# Fitting a nanobody to a bacterial tetraphosphatase

We start with a 112-residue nanobody that lays its three CDR loops across several strands and an adjoining loop of its target, the asymmetrical bis(5'-nucleosyl)-tetraphosphatase from Candidatus Liptonbacteria. Every structure and binding outcome here is computed, and none has been measured.

The target: MTTQISAGIIIYRQTKDGIKFLLLYHGHNYWNFPKGKIEKDENTIETALREVYEETGLKKHYLELKKNFKTSERYIFKAREDESKIFKIVTFYLAKTSNPIIKVSKEHLGYGWFSFSEAIKILFRYKGTAEIIKKAYYLIRKESYLTKHTEKQKQFYPHPHHFLTPPLKKTSPENN

The starting nanobody: EVQLVESGGGLVQAGGSLRLSCVASGINANVNYMAWYRQPPGNERDWVATIVDDVLYYADSVKGRFTVSRDNAKNTLYLQMNSLEPEDTATYYCWDIVKKIWGQGTLVTVSS

Numbering runs sequentially along each chain, without an antibody scheme. The binder's Tyr33, Val52 and Ile97 gather around target Ile5. In CDR2, Asp53 pairs with target Lys70, while in CDR3, Lys99 pairs with target Asp41. Every substitution is in the binder, and we compare each mutant with the parent, the best design so far.

## 1. Position 57

Against the parent, glutamate in place of Tyr57 likely wins on binding. This CDR2 tyrosine lies against target Arg74, Phe87 and Ile89. Glutamate gives up Ile89 but keeps Phe87 and forms a salt bridge with Arg74, suggesting that an opposite charge serves better here than a ring. We carry Glu57 forward.

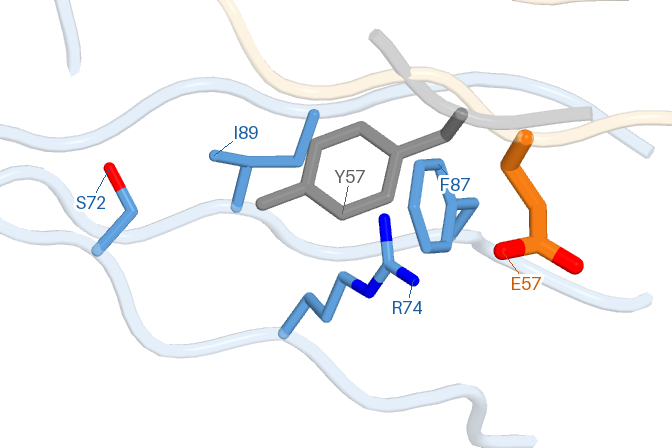
Glutamate (orange) in place of Tyr57 (gray), with target Arg74, Phe87 and Ile89 in blue. Each close-up shows one of several predicted models, with close polar atoms joined by dashes; the text counts only contacts that most of the models share.

## 2. Position 99

The mutant with arginine in place of Lys99 is predicted to keep the parent's affinity. Either positive side chain bridges from CDR3 to target Asp41, so the chemistry hardly changes. The parent stays.

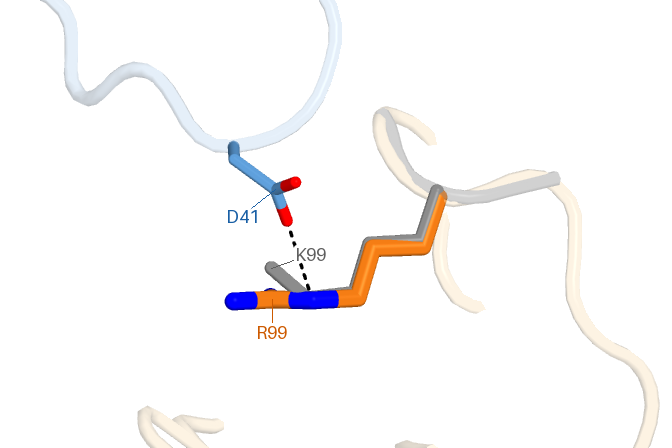
Arginine in place of Lys99, with target Asp41.

## 3. Position 56

Isoleucine in place of Leu56 likely leaves complex formation unaffected. This CDR2 residue hydrogen-bonds to target Arg74 through backbone, a bond that survives the swap of side chains. We keep leucine.

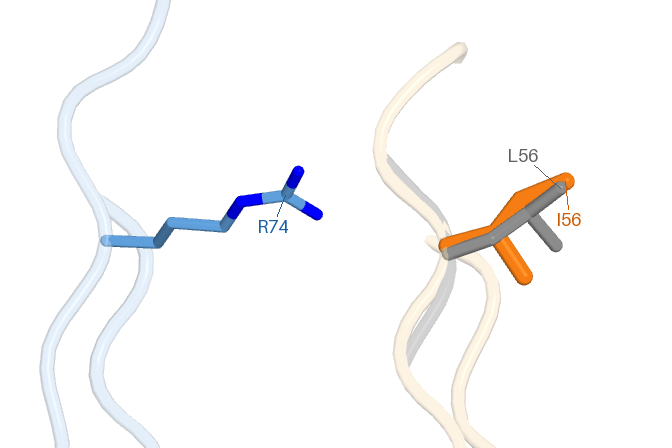
Isoleucine in place of Leu56, beside target Arg74.

## 4. Positions 50, 53, 55 and 57

Now we put glycine in place of Thr50, isoleucine in place of Asp53, methionine in place of Val55 and arginine in place of Glu57. This mutant likely loses heavily on binding. CDR2 forfeits its hydrogen bond to target Thr3 and its salt bridges to Lys70 and Arg74, and the nanobody moves toward target Glu118 and Lys121. We cannot single out a culprit.

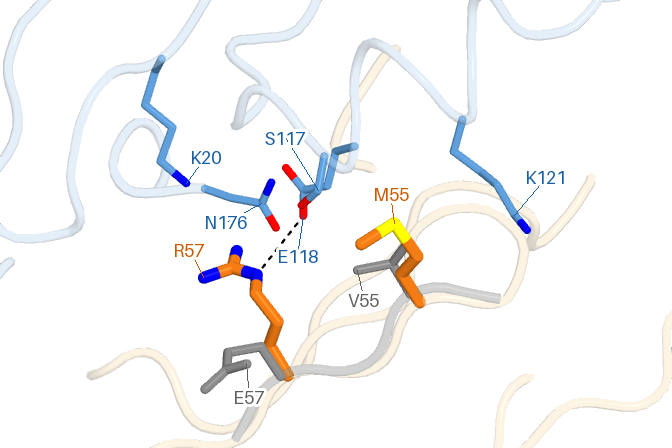
Methionine in place of Val55 and arginine in place of Glu57, near target Glu118 and Lys121, with the parent laid onto the new pose.

## 5. Position 98

With aspartate in place of Val98, the nanobody is expected to lose much of its affinity. The CDR3 valine rests on target Ile38 and Lys40. Aspartate gains a hydrogen bond to the backbone of target Asp41, but repulsion between the acids probably outweighs it.

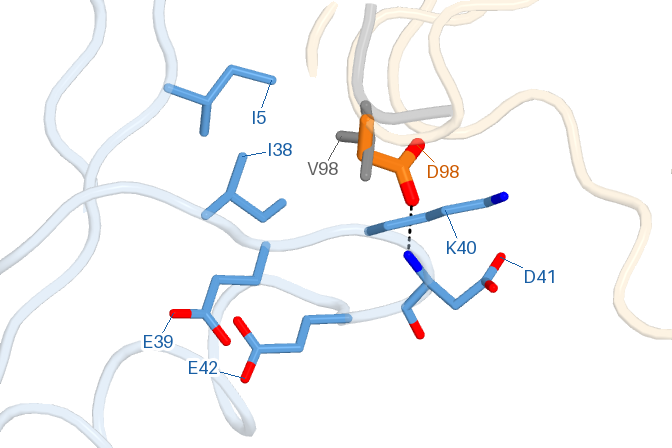
Aspartate in place of Val98, with target Ile38, Lys40 and Asp41.

## 6. Position 97

Threonine in place of Ile97 likely disfavors complex formation. Isoleucine, in CDR3, sits against target Thr3 and Ile5, whereas the smaller, polar threonine only grazes them. Lost hydrophobic packing is the plausible cost.

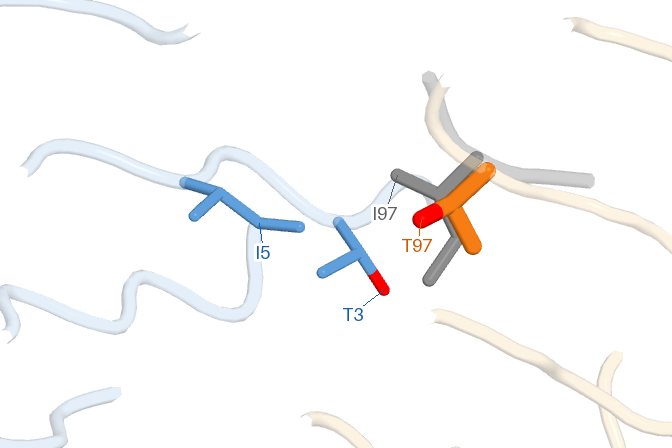
Threonine in place of Ile97, with target Thr3 and Ile5.

## 7. Positions 53, 55, 98 and 99

Now we put glutamate in place of Asp53, isoleucine in place of Val55, and arginine in place of both Val98 and Lys99. This mutant likely wins on binding.

The longer Glu53 keeps the salt bridge to target Lys70 and adds hydrogen bonds to the side chain and backbone of target Thr44. Arg98 preserves valine's packing while bonding to the backbone of target Lys40 and Glu42, as suits a long side chain tipped with hydrogen-bond donors. Arg99 still pairs with target Asp41 and now leans on Lys40. Ile55 touches target Arg74 and Ile89, though not Phe87 as valine does.

Elsewhere, the binder's Tyr33 lets go of target Thr44, and Leu56 loses its backbone bond. The predicted gain belongs to the set, and we carry all four substitutions forward.

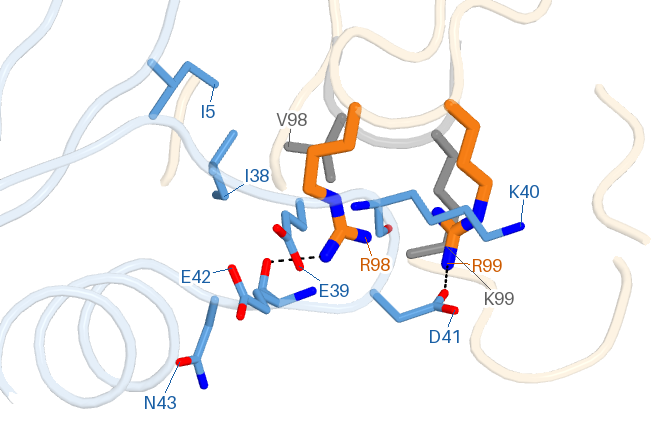
Arginine in place of Val98 and Lys99, along target Ile38 through Asn43.

## 8. Positions 52, 53, 57 and 98

Take alanine in place of Val52, aspartate in place of both Glu53 and Glu57, and valine in place of Arg98. Predicted affinity falls sharply. The shorter acids keep their salt bridges, but alanine scarcely reaches target Ile5 and Ile89, and valine drops the bonds to the target loop's backbone. The binder's Thr50 also leaves target Thr3. Any of these losses may contribute.

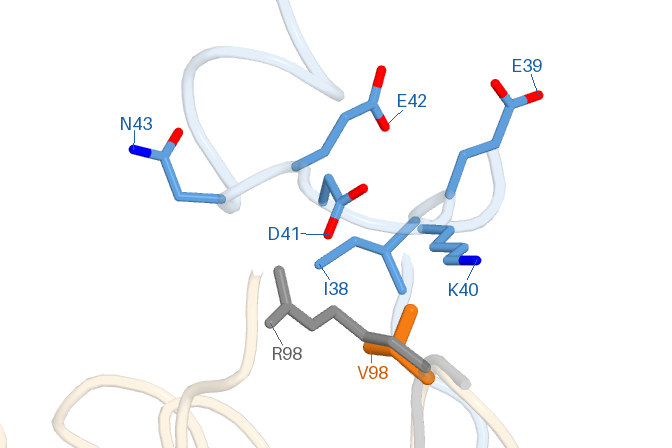
Valine in place of Arg98, with target Ile38, Lys40 and Glu42.

## 9. Positions 54, 56, 97 and 98

Leucine in place of Asp54, Ile97 and Arg98, with serine in place of Leu56, likely disfavors complex formation strongly. Position 54 makes no lasting contact either way, Ser56 regains a backbone bond to target Arg74, and Leu97 keeps isoleucine's partners. Suspicion falls on Leu98, which retains only target Ile38, although this mutant does not isolate it.

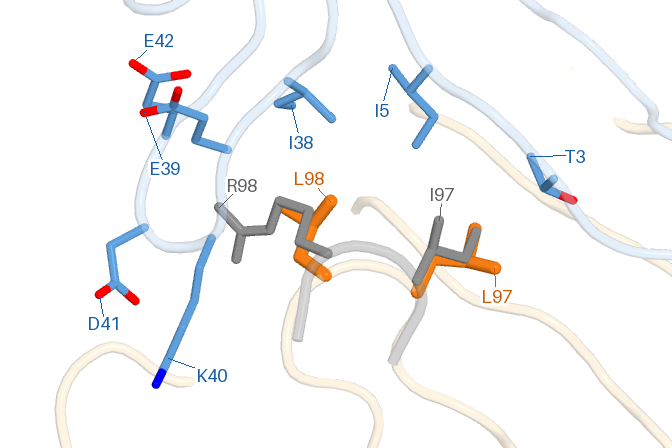
Leucine in place of Ile97 and Arg98, with target Thr3, Ile5, Ile38 and Lys40.

## 10. Position 98

Against the parent, histidine in place of Arg98 likely loses by a wide margin. It still touches target Ile38, but seems too short to bond to the backbone of Lys40 and Glu42. Contacts shift elsewhere too, with the binder's Thr50 leaving target Thr3. This single substitution points to arginine's importance here.

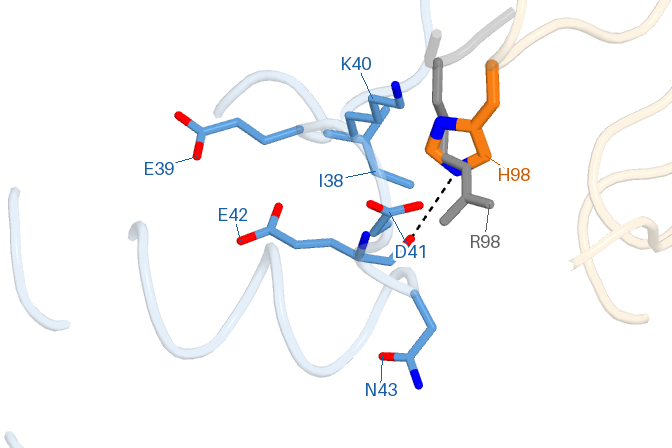
Histidine in place of Arg98, with target Ile38, Lys40 and Glu42.

## 11. Positions 52, 53, 57 and 98

Here we have alanine in place of Val52, aspartate in place of Glu53, phenylalanine in place of Glu57 and valine in place of Arg98. We expect a large loss of affinity. No reliable pose emerges, so we can only infer a cost from trimming the packing on target Ile5 and removing the partners of target Arg74 and the loop backbone.

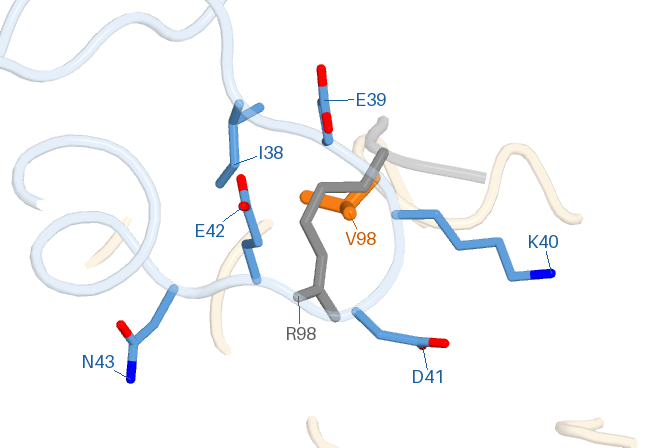
Valine in place of Arg98, with target Ile38 through Asn43.

## 12. Position 97

Tyrosine in place of Ile97 likely works strongly against complex formation. It keeps contact with target Thr3 and Ile5 and even hydrogen-bonds to Thr3. But the binder's Thr50 loses its hold on target Thr3 and Phe87, suggesting that the bulky ring disturbs the neighboring fit.

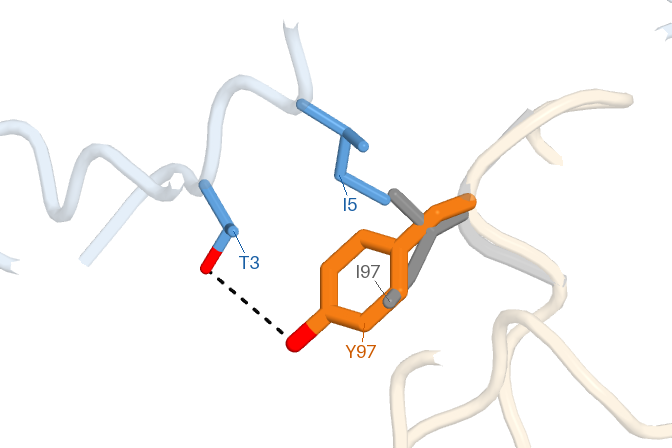
Tyrosine in place of Ile97, beside target Thr3 and Ile5, with the parent laid onto the new pose.

## 13. Position 33

Arginine in place of Tyr33 likely loses badly to the parent. The CDR1 ring covers target Ile5, Ile38 and Asn43, a largely hydrophobic patch that probably suits a charge poorly. The mutant cannot be placed with confidence, so we have no new contacts to check.

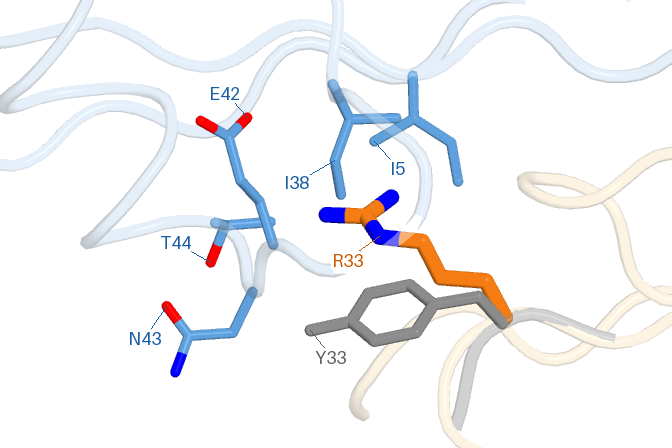
Arginine in place of Tyr33, laid onto the parent's pose beside target Ile5, Ile38 and Asn43.

## 14. Positions 28, 53, 57 and 98

Consider arginine in place of Asn28, methionine in place of Glu53, proline in place of Glu57 and serine in place of Arg98. Computed affinity drops steeply. Asn28, in CDR1, is peripheral, but the other substitutions remove the partners of target Lys70, Arg74 and the loop backbone. Without a trustworthy pose, that explanation remains tentative.

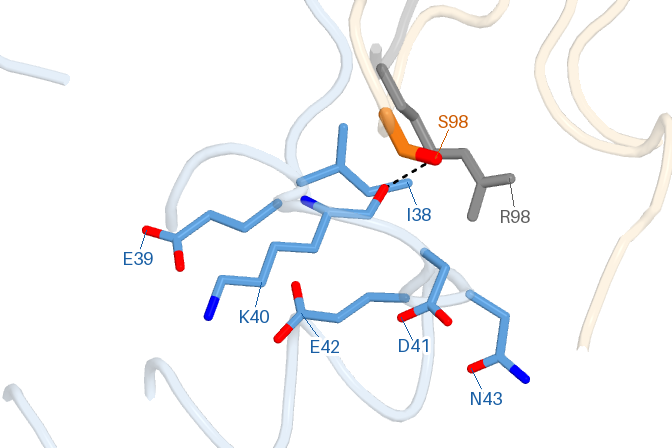
Serine in place of Arg98, with target Ile38, Lys40 and Glu42.

## 15. Positions 33, 54, 97 and 99

Histidine in place of Tyr33, glutamate in place of Asp54, phenylalanine in place of Ile97 and lysine in place of Arg99 likely hinder complex formation severely. Again the pose is uncertain. Disturbed packing around target Ile5 is a reasonable guess, given the single substitutions at 33 and 97.

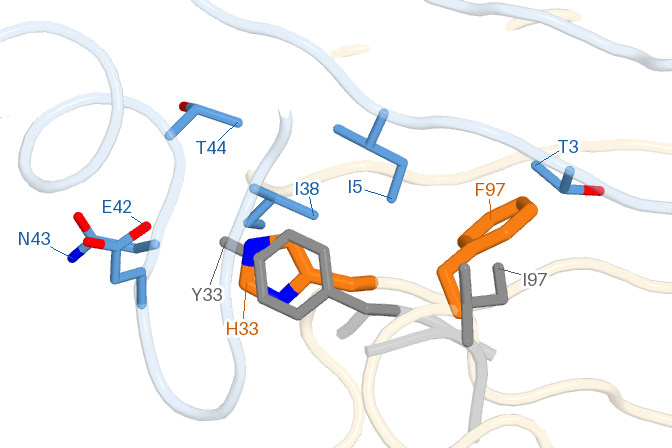
Histidine in place of Tyr33 and phenylalanine in place of Ile97, with target Thr3, Ile5 and Ile38.

## 16. Positions 28, 52, 54 and 99

This mutant has serine in place of Asn28, alanine in place of Val52, asparagine in place of Asp54 and lysine in place of Arg99. It likely loses on binding. Positions 28 and 54 make little or no contact, and Lys99 keeps the bridge to target Asp41. Alanine's retreat from target Ile5 and Ile89 is the likeliest cause, though it is never tested alone.

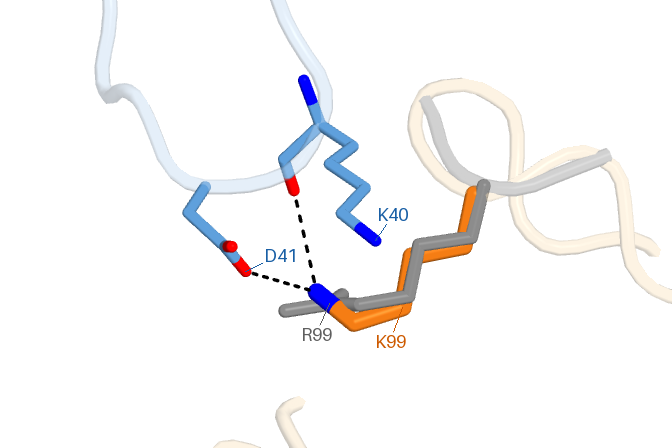
Lysine in place of Arg99, with target Lys40 and Asp41.

## What this target wants

The best design overall is mutant 7, carrying Glu53, Ile55, Glu57, Arg98 and Arg99. Its interface is confidently modelled, and it is predicted to bind far better than the starting nanobody.

Its sequence: EVQLVESGGGLVQAGGSLRLSCVASGINANVNYMAWYRQPPGNERDWVATIVEDILEYADSVKGRFTVSRDNAKNTLYLQMNSLEPEDTATYYCWDIRRKIWGQGTLVTVSS

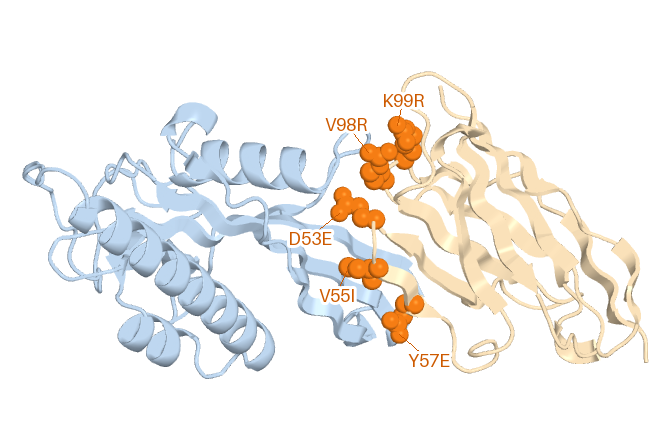
The final complex, with the target pale blue, the binder pale orange and side chains that differ from the start as orange spheres.

The predictions favor a closely fitted center, with the binder's Tyr33, Val52 and Ile97 around target Ile5, and Thr50 bonded to target Thr3. On one flank, they favor glutamates at binder positions 53 and 57, facing target Lys70 and Arg74, with a branched hydrophobic residue at 55. On the other, they favor arginine at 98, reaching the target loop's backbone, and either lysine or arginine at 99 for target Asp41.

They argue against shrinking or enlarging Ile97, putting a charge in place of Tyr33, or placing a shorter or acidic side chain at 98. Less directly, they also discourage trimming Val52 or removing the CDR2 acids that meet the target's positive charges.